# Editing a nanobody against Campylobacter HspR

Target, the heat shock protein transcriptional repressor HspR: MSQKVEYLISAVAKMFDIHPQTLRQYEKEGLVEPSRSDGKMRLYSAEDIERVREVLRLTRQMGVNLAGAKLILELQSKISYYESLLKEKPSKNALVKSAKYEIVFLDSKNKP

Starting nanobody: EVQLVESGGGLVQAGGSLRLSCVASGITISNDDLAWYRQPPGNERDWVATIDDTGPNYADSVKGRFTVSRDNAKNTLYLQMNSLEPEDTATYYCWDISHDIWGQGTLVTVSS

Predicted starting complex, target first:
């Protein structure tokens, strides 16, 4: 078990060269959910840092608005979850190995 | 040029009250996460209270006796301290967590 490093909002703001209020807006939109240390202050985990990084990539580099960024993050999380399930159960064929662009169902069992 | 200046400290008898002020200059603190910390003589800084957009939070040792508030028109953070006890004796610091700026501190001495 490794020691977790957590960051203050000011440290994260400096890390990405953004205003602290940008991070607060991300929280209001549900894009990042920093924890609280016994109600004292917001603490950002390594996971939170990566979410902020991805939001910045989607919004600033790709021009996605915040609503779209939230949807993309939710879909990416769902895809990652299903991919982890596939790795735990060795695939019998390519239909279980879904591509990142589509999910293919095995309907050939019902051959005419 | 950016600074926080605490005031309102002094000597008070147990059971008394004081109101501390923290005036910001060079920044606007109205949307920031703000905190009060205190450093008892010979000890490390202890958290006292935080105020942000979700409202105030307090250390257990001061709940019901201390109230944190802000006056956006005066760009000032307050700490109302009631029912003071000798263990409240400390240098009190304000902290703008969002910008990572500390005040210089104001000494509170509570005599029995």
């Amino acid at each position: 078990m490794s020691q977790k490093v957590e960051y203050l909002i000011s440290a994260v703001a400096k890390m990405f060269d953004i205003h602290p209020q940008t991070l607060r807006q991300y929280e209001k939109e549900g894009l990042v959910e920093p924890s609280r240390s016994d109600g004292k202050m917001r603490l950002y985990s390594a996971e939170d840092i990566e979410r902020v990084r991805e939001v910045l990539r989607l919004t600033r580099q790709m021009g996605v608005n915040l609503a779209g960024a939230k949807l993309i993050l939710e879909l990416q999380s769902k895809i990652s979850y299903y991919e982890s399930l596939l790795k735990e159960k060795p695939s019998k064929n390519a239909l279980v190995k879904s591509a990142k662009y589509e999910i293919v169902f095995l309907d050939s069992k019902n051959k005419p | 040029e950016v600074q926080l200046v605490e005031s309102g400290g002094g000597l008070v008898q147990a059971g008394g009250s004081l109101r501390l002020s923290c005036v910001a200059s060079g920044i606007t603190i109205s949307n920031d996460d703000l905190a009060w910390y205190r450093q008892p003589p010979g000890n490390e800084r202890d958290w006292v209270a935080t105020i942000d957009d979700t409202g105030p939070n307090y250390a257990d040792s001061v709940k019901g006796r201390f109230t944190v508030s802000r006056d956006n028109a005066k760009n000032t953070l307050y700490l109302q301290m009631n029912s003071l006890e000798p263990e409240d004796t400390a240098t009190y610091y304000c902290w703008d967590i969002s910008h990572d700026i500390w005040g210089q501190g104001t000494l509170v001495t509570v005599s029995s």

The site on HspR is largely basic. Its helices present Pro20, Gln21, Arg24 and the acidic Glu27, while a loop carries Arg36, Gly39, Lys40, Met41 and Arg42. Target Leu8, Ser10 and His19 also line the site.

Structures and binding outcomes here are all computed, with none measured. Each mutant is made from and compared with the incumbent, the best design so far. Numbering is sequential along each chain and follows no antibody scheme.

## Thr50Trp, Asp53Trp and Ile97Trp

Binder Thr50 rests on target Lys40, Asp53 pairs with target Arg24 and Arg42, and Ile97 lies against target Met41. According to the prediction, the three tryptophans make the binder worse at holding the target. No reliable pose emerges, so excess bulk is only a possible explanation.

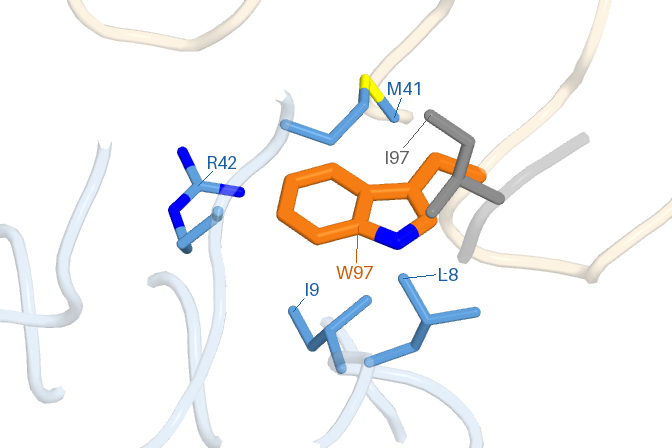
Ile97Trp, with the old side chain gray, the new one orange, and target Leu8, Ile9, Met41 and Arg42 blue. These views use one predicted model apiece and draw its polar contacts as dashes; only those that persist from model to model count as bonds in the text.

## Ser98Asp

In CDR3, Ser98 touches target Pro20. Against the incumbent, the predicted advantage goes to the mutant, which is carried forward. Asp98 keeps that contact and adds a salt bridge to target Arg24, apparently outweighing two bridges lost from binder Asp52 and Asp53.

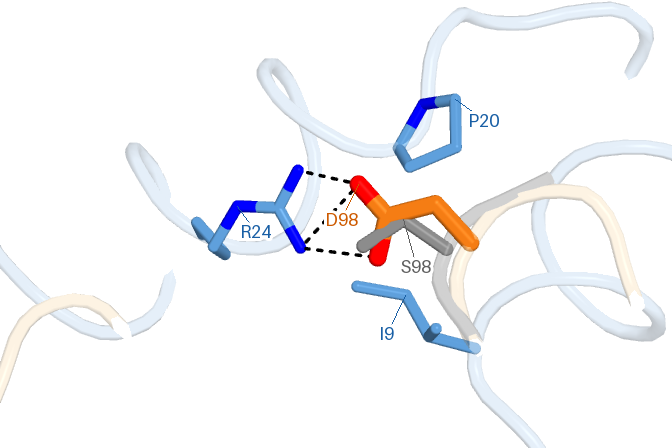
Ser98Asp with target Ile9, Pro20 and Arg24.

## Asn31Asp, Asp32Asn and Thr54Arg

In CDR1, Asn31 makes a backbone hydrogen bond to target Arg24, which binder Asp32 grazes. In CDR2, Thr54 brushes target Arg36. Together the edits strongly favor predicted binding, and all are kept. Arg54 lies against target Arg36 despite their like charges, binder Asp53 bridges to that arginine, and binder Thr50 shifts its hydrogen bond to the backbone of target Lys40. No single edit can be credited.

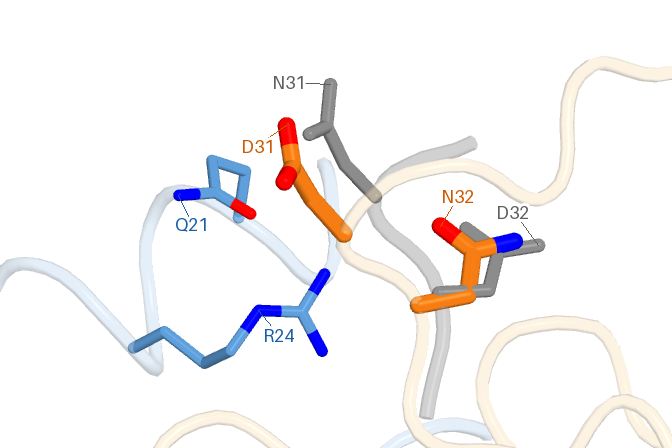
Asn31Asp and Asp32Asn with target Gln21 and Arg24.

## Ser30Asp, Gly55Gln and His99Phe

Binder Ser30 and Gly55 have no lasting contacts, and His99 skims target Ser10. Predicted binding is about unchanged, so the incumbent stays. Phe99 settles on target His19 and Pro20 without a net benefit, while the other two remain unengaged.

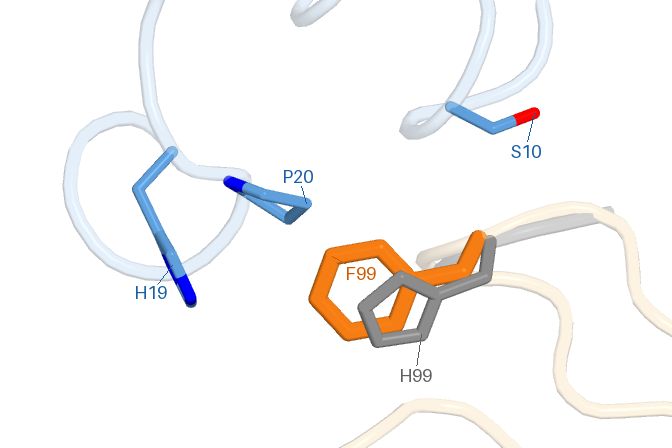
His99Phe with target Ser10, His19 and Pro20.

## Asp98Thr

Binder Asp98 touches target Pro20 and pairs with target Arg24. Threonine is predicted to make the binder far worse at holding HspR. It makes only glancing contacts, and the missing salt bridge is the likely cost, even though binder Asp53 picks up that arginine.

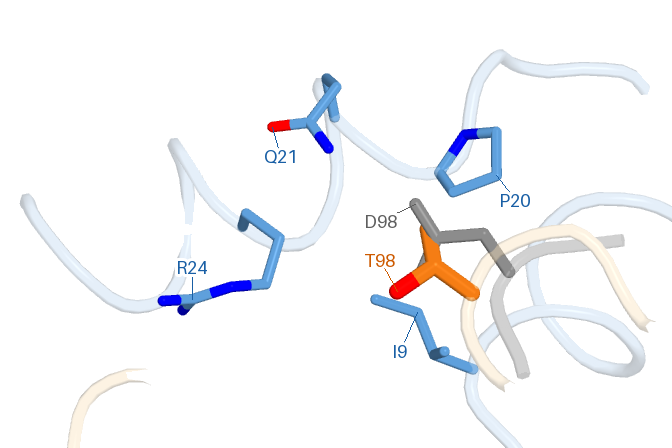
Asp98Thr with target Ile9, Pro20, Gln21 and Arg24.

## Arg54Glu, Gly55Gln and Pro56Thr

Binder Arg54 leans on target Arg36, while its neighbors Gly55 and Pro56 have no regular partner. The modelled comparison is a tie, and the incumbent remains. Glu54 gains a salt bridge to target Arg36 as binder Asp53 loses one, so the changes may cancel.

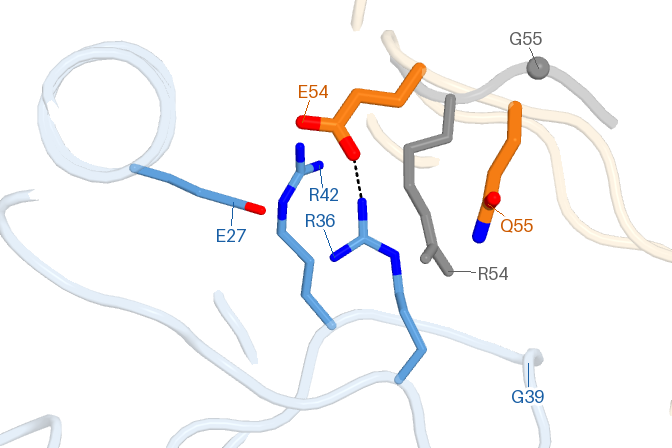
Arg54Glu and Gly55Gln with target Glu27, Arg36, Gly39 and Arg42.

## Asp53Glu, Arg54Tyr and Asn57Asp

Binder Asp53 bridges to target Arg36 and Arg42, Arg54 contacts target Arg36, and Asn57 hydrogen-bonds to the backbone of target Gly39. These CDR2 edits disfavor predicted binding. Asp57 pairs with target Lys40, but Glu53 retains only target Arg42 and Tyr54 hardly engages. A looser hold on target Arg36 may contribute.

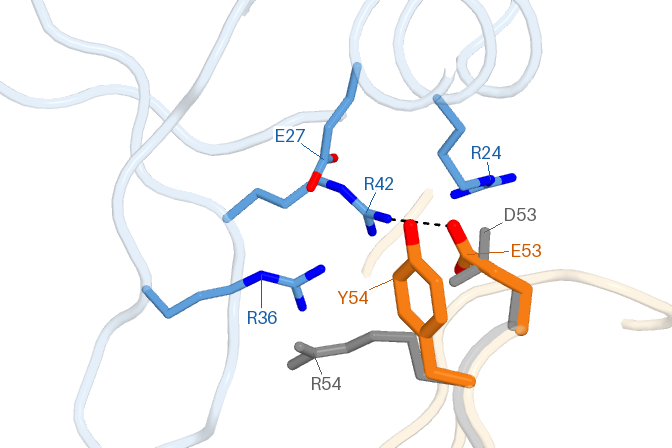
Asp53Glu and Arg54Tyr, with the old binder laid onto the new pose, beside target Arg24, Glu27, Arg36 and Arg42.

## Asp31Trp

Binder Asp31 makes a backbone hydrogen bond to target Arg24. Computed binding stays about level, and the edit is not kept. Trp31 only brushes the arginine, suggesting that neither the bond nor the charge is essential here.

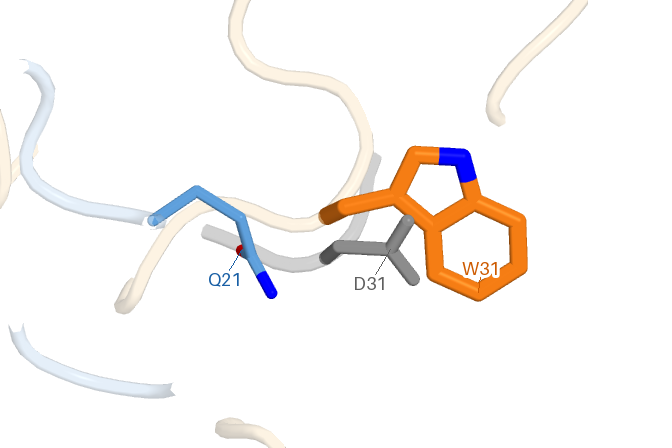
Asp31Trp with target Gln21.

## Gly55Gln, Pro56Thr and His99Phe

Binder Gly55 and Pro56 still lack stable contacts, and His99 just reaches target Ser10. According to the prediction, this mutant holds the target better, and it becomes the incumbent. Gln55 meets target Arg36, Phe99 covers target His19 and Pro20, and Thr56 stays unengaged. Binder Arg54 leaves target Arg36 and rests on target Glu27, plausibly easing repulsion. Each edit has already appeared in a tie, so the combination seems to matter.

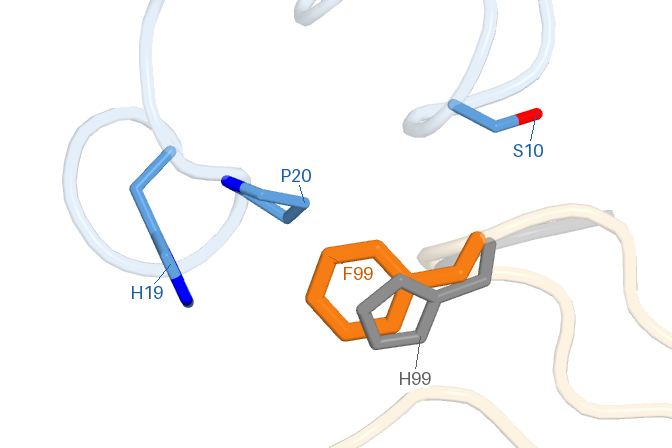
His99Phe with target Ser10, His19 and Pro20.

## Asp52Tyr

In CDR2, Asp52 forms a salt bridge with target Arg36. The predicted advantage lies with the incumbent by a wide margin. Tyr52 lies against target Arg36 and Gly39 and hydrogen-bonds to the latter's backbone, which apparently cannot replace a compact charge pair.

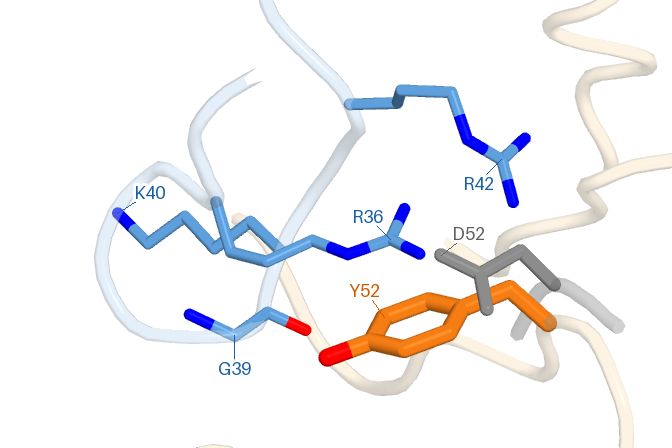
Asp52Tyr with target Arg36, Gly39, Lys40 and Arg42.

## Asn32Pro, Asp52Glu and Arg54Tyr

Binder Asn32 grazes target Arg24, Asp52 pairs with target Arg36, and Arg54 pairs with target Glu27. These edits strongly disfavor modelled binding. Glu52 bridges to target Arg36 and Arg42, but Tyr54 finds no partner and binder Thr50 loses contacts. Any of the three could be responsible.

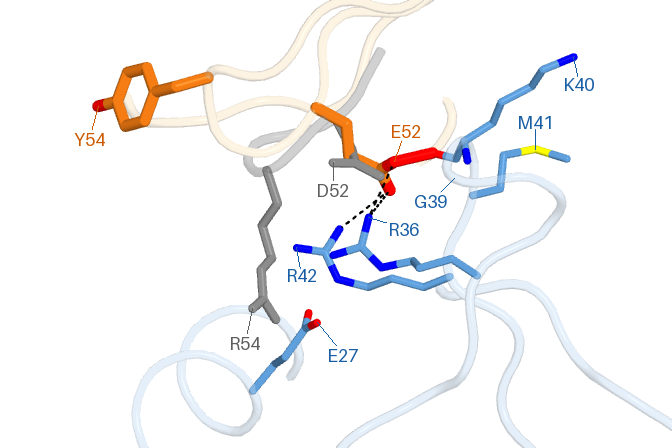
Asp52Glu and Arg54Tyr with target Glu27, Arg36 and Gly39 through Arg42.

## Asp52Glu

This edit alone lengthens the binder acid that pairs with target Arg36. Relative to the incumbent, predicted binding deteriorates sharply. Glu52 adds a bridge to target Arg42, yet binder Thr50 loses its hold on target Lys40 and Met41. The extra methylene probably disturbs the fit of CDR2, so size appears to matter even with charge conserved.

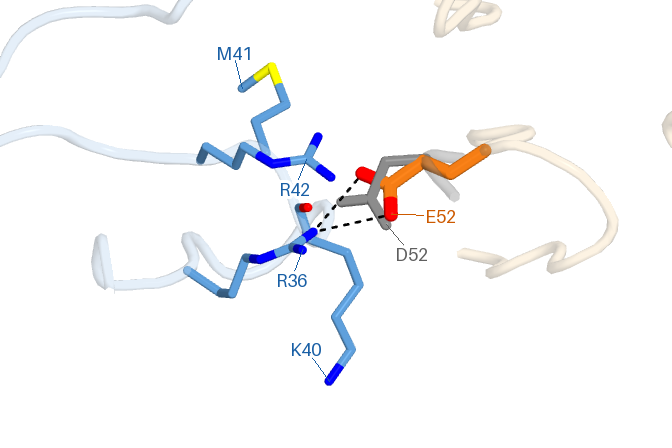
Asp52Glu with target Arg36, Lys40, Met41 and Arg42.

## Asn32Thr

Binder Asn32 has only a faint contact with target Arg24. Threonine is predicted to leave the binder far worse at holding HspR. Thr32 makes no consistent contact, and binder Thr50 and Asp53 both lose interactions. The direct contacts do not explain so large a drop, which may reflect altered loop shape.

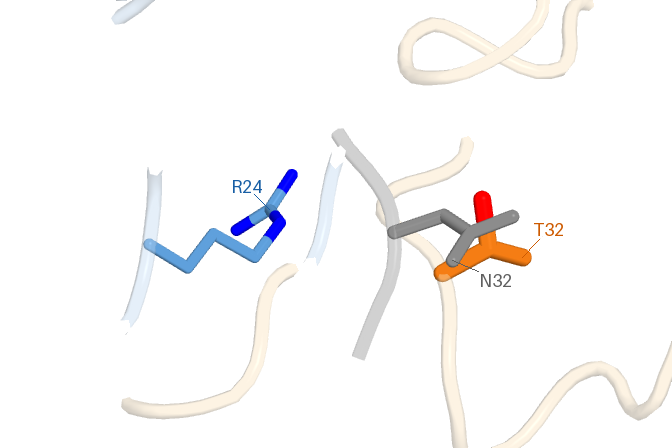
Asn32Thr with target Arg24.

## Asn57Thr

Binder Asn57 hydrogen-bonds to the backbone of target Lys40. In computed binding, the incumbent has the advantage. Thr57 bonds to the backbone of target Gly39 instead, and binder Arg54 sits near target Arg36 again. The shorter side chain may seat CDR2 less well.

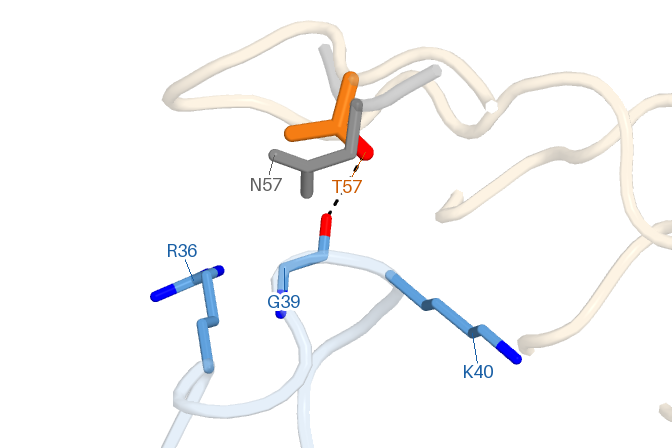
Asn57Thr with target Arg36, Gly39 and Lys40.

## Asp31Glu, Asn32Lys and Asp98Trp

All three binder residues meet target Arg24: Asp31 by a backbone hydrogen bond, Asn32 faintly and Asp98 by a salt bridge. The edits have a roughly neutral influence on predicted binding and are not kept. Glu31 pairs with target Lys28, Lys32 is unengaged, and Trp98 spreads over target Ile9, Pro20, Gln21 and Arg24. These gains may offset the lost bridge.

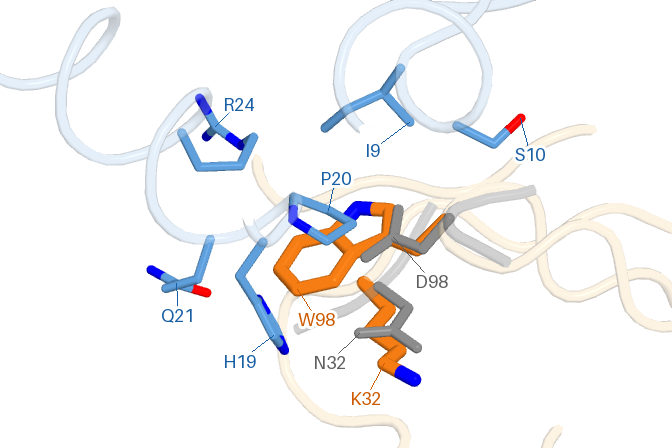
Asp98Trp and Asn32Lys with target Ile9, Ser10, His19, Pro20, Gln21 and Arg24.

## Asp31Asn, Gln55Glu and Asn57Phe

Binder Asp31 bonds to target Arg24, Gln55 rests on target Arg36, and Asn57 bonds to the backbone of target Lys40. Predicted binding deteriorates relative to the incumbent. Asn31 keeps its bond, Glu55 disengages, and Phe57 lies against the lysine. Binder positions 50 and 57 both lose their hydrogen bonds to its backbone, a plausible cause.

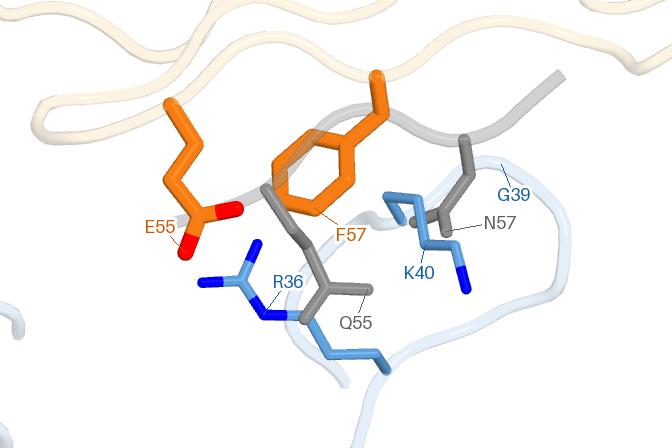
Asn57Phe and Gln55Glu with target Arg36, Gly39 and Lys40.

## Thr50Gly

Binder Thr50 nestles against target Lys40 and Met41 and hydrogen-bonds to the lysine's backbone. According to the prediction, glycine makes the binder far worse at holding the target. Gly50 keeps none of these contacts, suggesting that threonine's small polar side chain acts as an anchor.

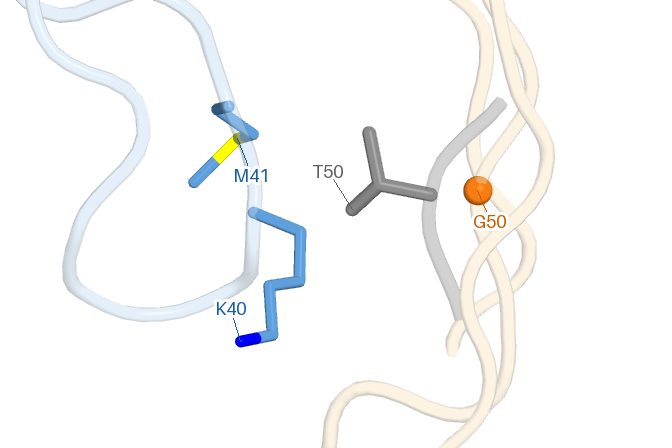
Thr50Gly with target Lys40 and Met41.

## The edits carried forward

The best design is the Gly55Gln, Pro56Thr and His99Phe mutant, which inherits Ser98Asp, Asn31Asp, Asp32Asn and Thr54Arg. It is predicted to bind far better than the start, with a confidently modelled interface.

Final nanobody: EVQLVESGGGLVQAGGSLRLSCVASGITISDNDLAWYRQPPGNERDWVATIDDRQTNYADSVKGRFTVSRDNAKNTLYLQMNSLEPEDTATYYCWDIDFDIWGQGTLVTVSS

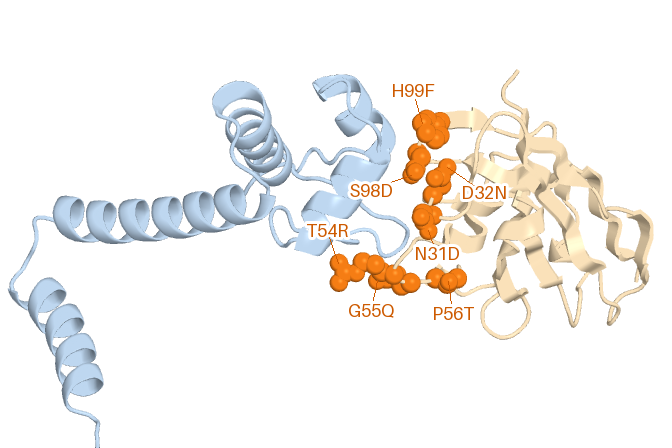
The final complex, with HspR pale blue, the binder pale orange and side chains that differ from the start as orange spheres.

## What HspR wants from a binder

The predictions favor a close fit between CDR2 and the target loop from Arg36 to Arg42. Binder Thr50 and Asn57 hydrogen-bond to the backbone of target Lys40, while the short acid Asp52 pairs with target Arg36. Single edits at each position weaken predicted binding.

They also favor acids facing the other arginines. Binder Asp98, paired with target Arg24, outperforms serine and threonine, although tryptophan ties in one combination. Binder Asp33 and Asp53 bridge to target Arg42, but neither is tested alone.

Around these charges, the favored design puts binder Trp95 and Ile97 on target Leu8 and Met41, Phe99 on target His19 and Pro20, Arg54 on target Glu27, and Gln55 on target Arg36. Their separate contributions are unresolved. Binder position 31 tolerates even tryptophan.

The predictions argue against enlarging binder Asp52, removing the Thr50 side chain, or placing tryptophans at 50, 53 and 97 together. They also favor keeping binder Asn32 despite its slight contact. An extra salt bridge is not expected to help if it unseats the binder from target Lys40 and Met41.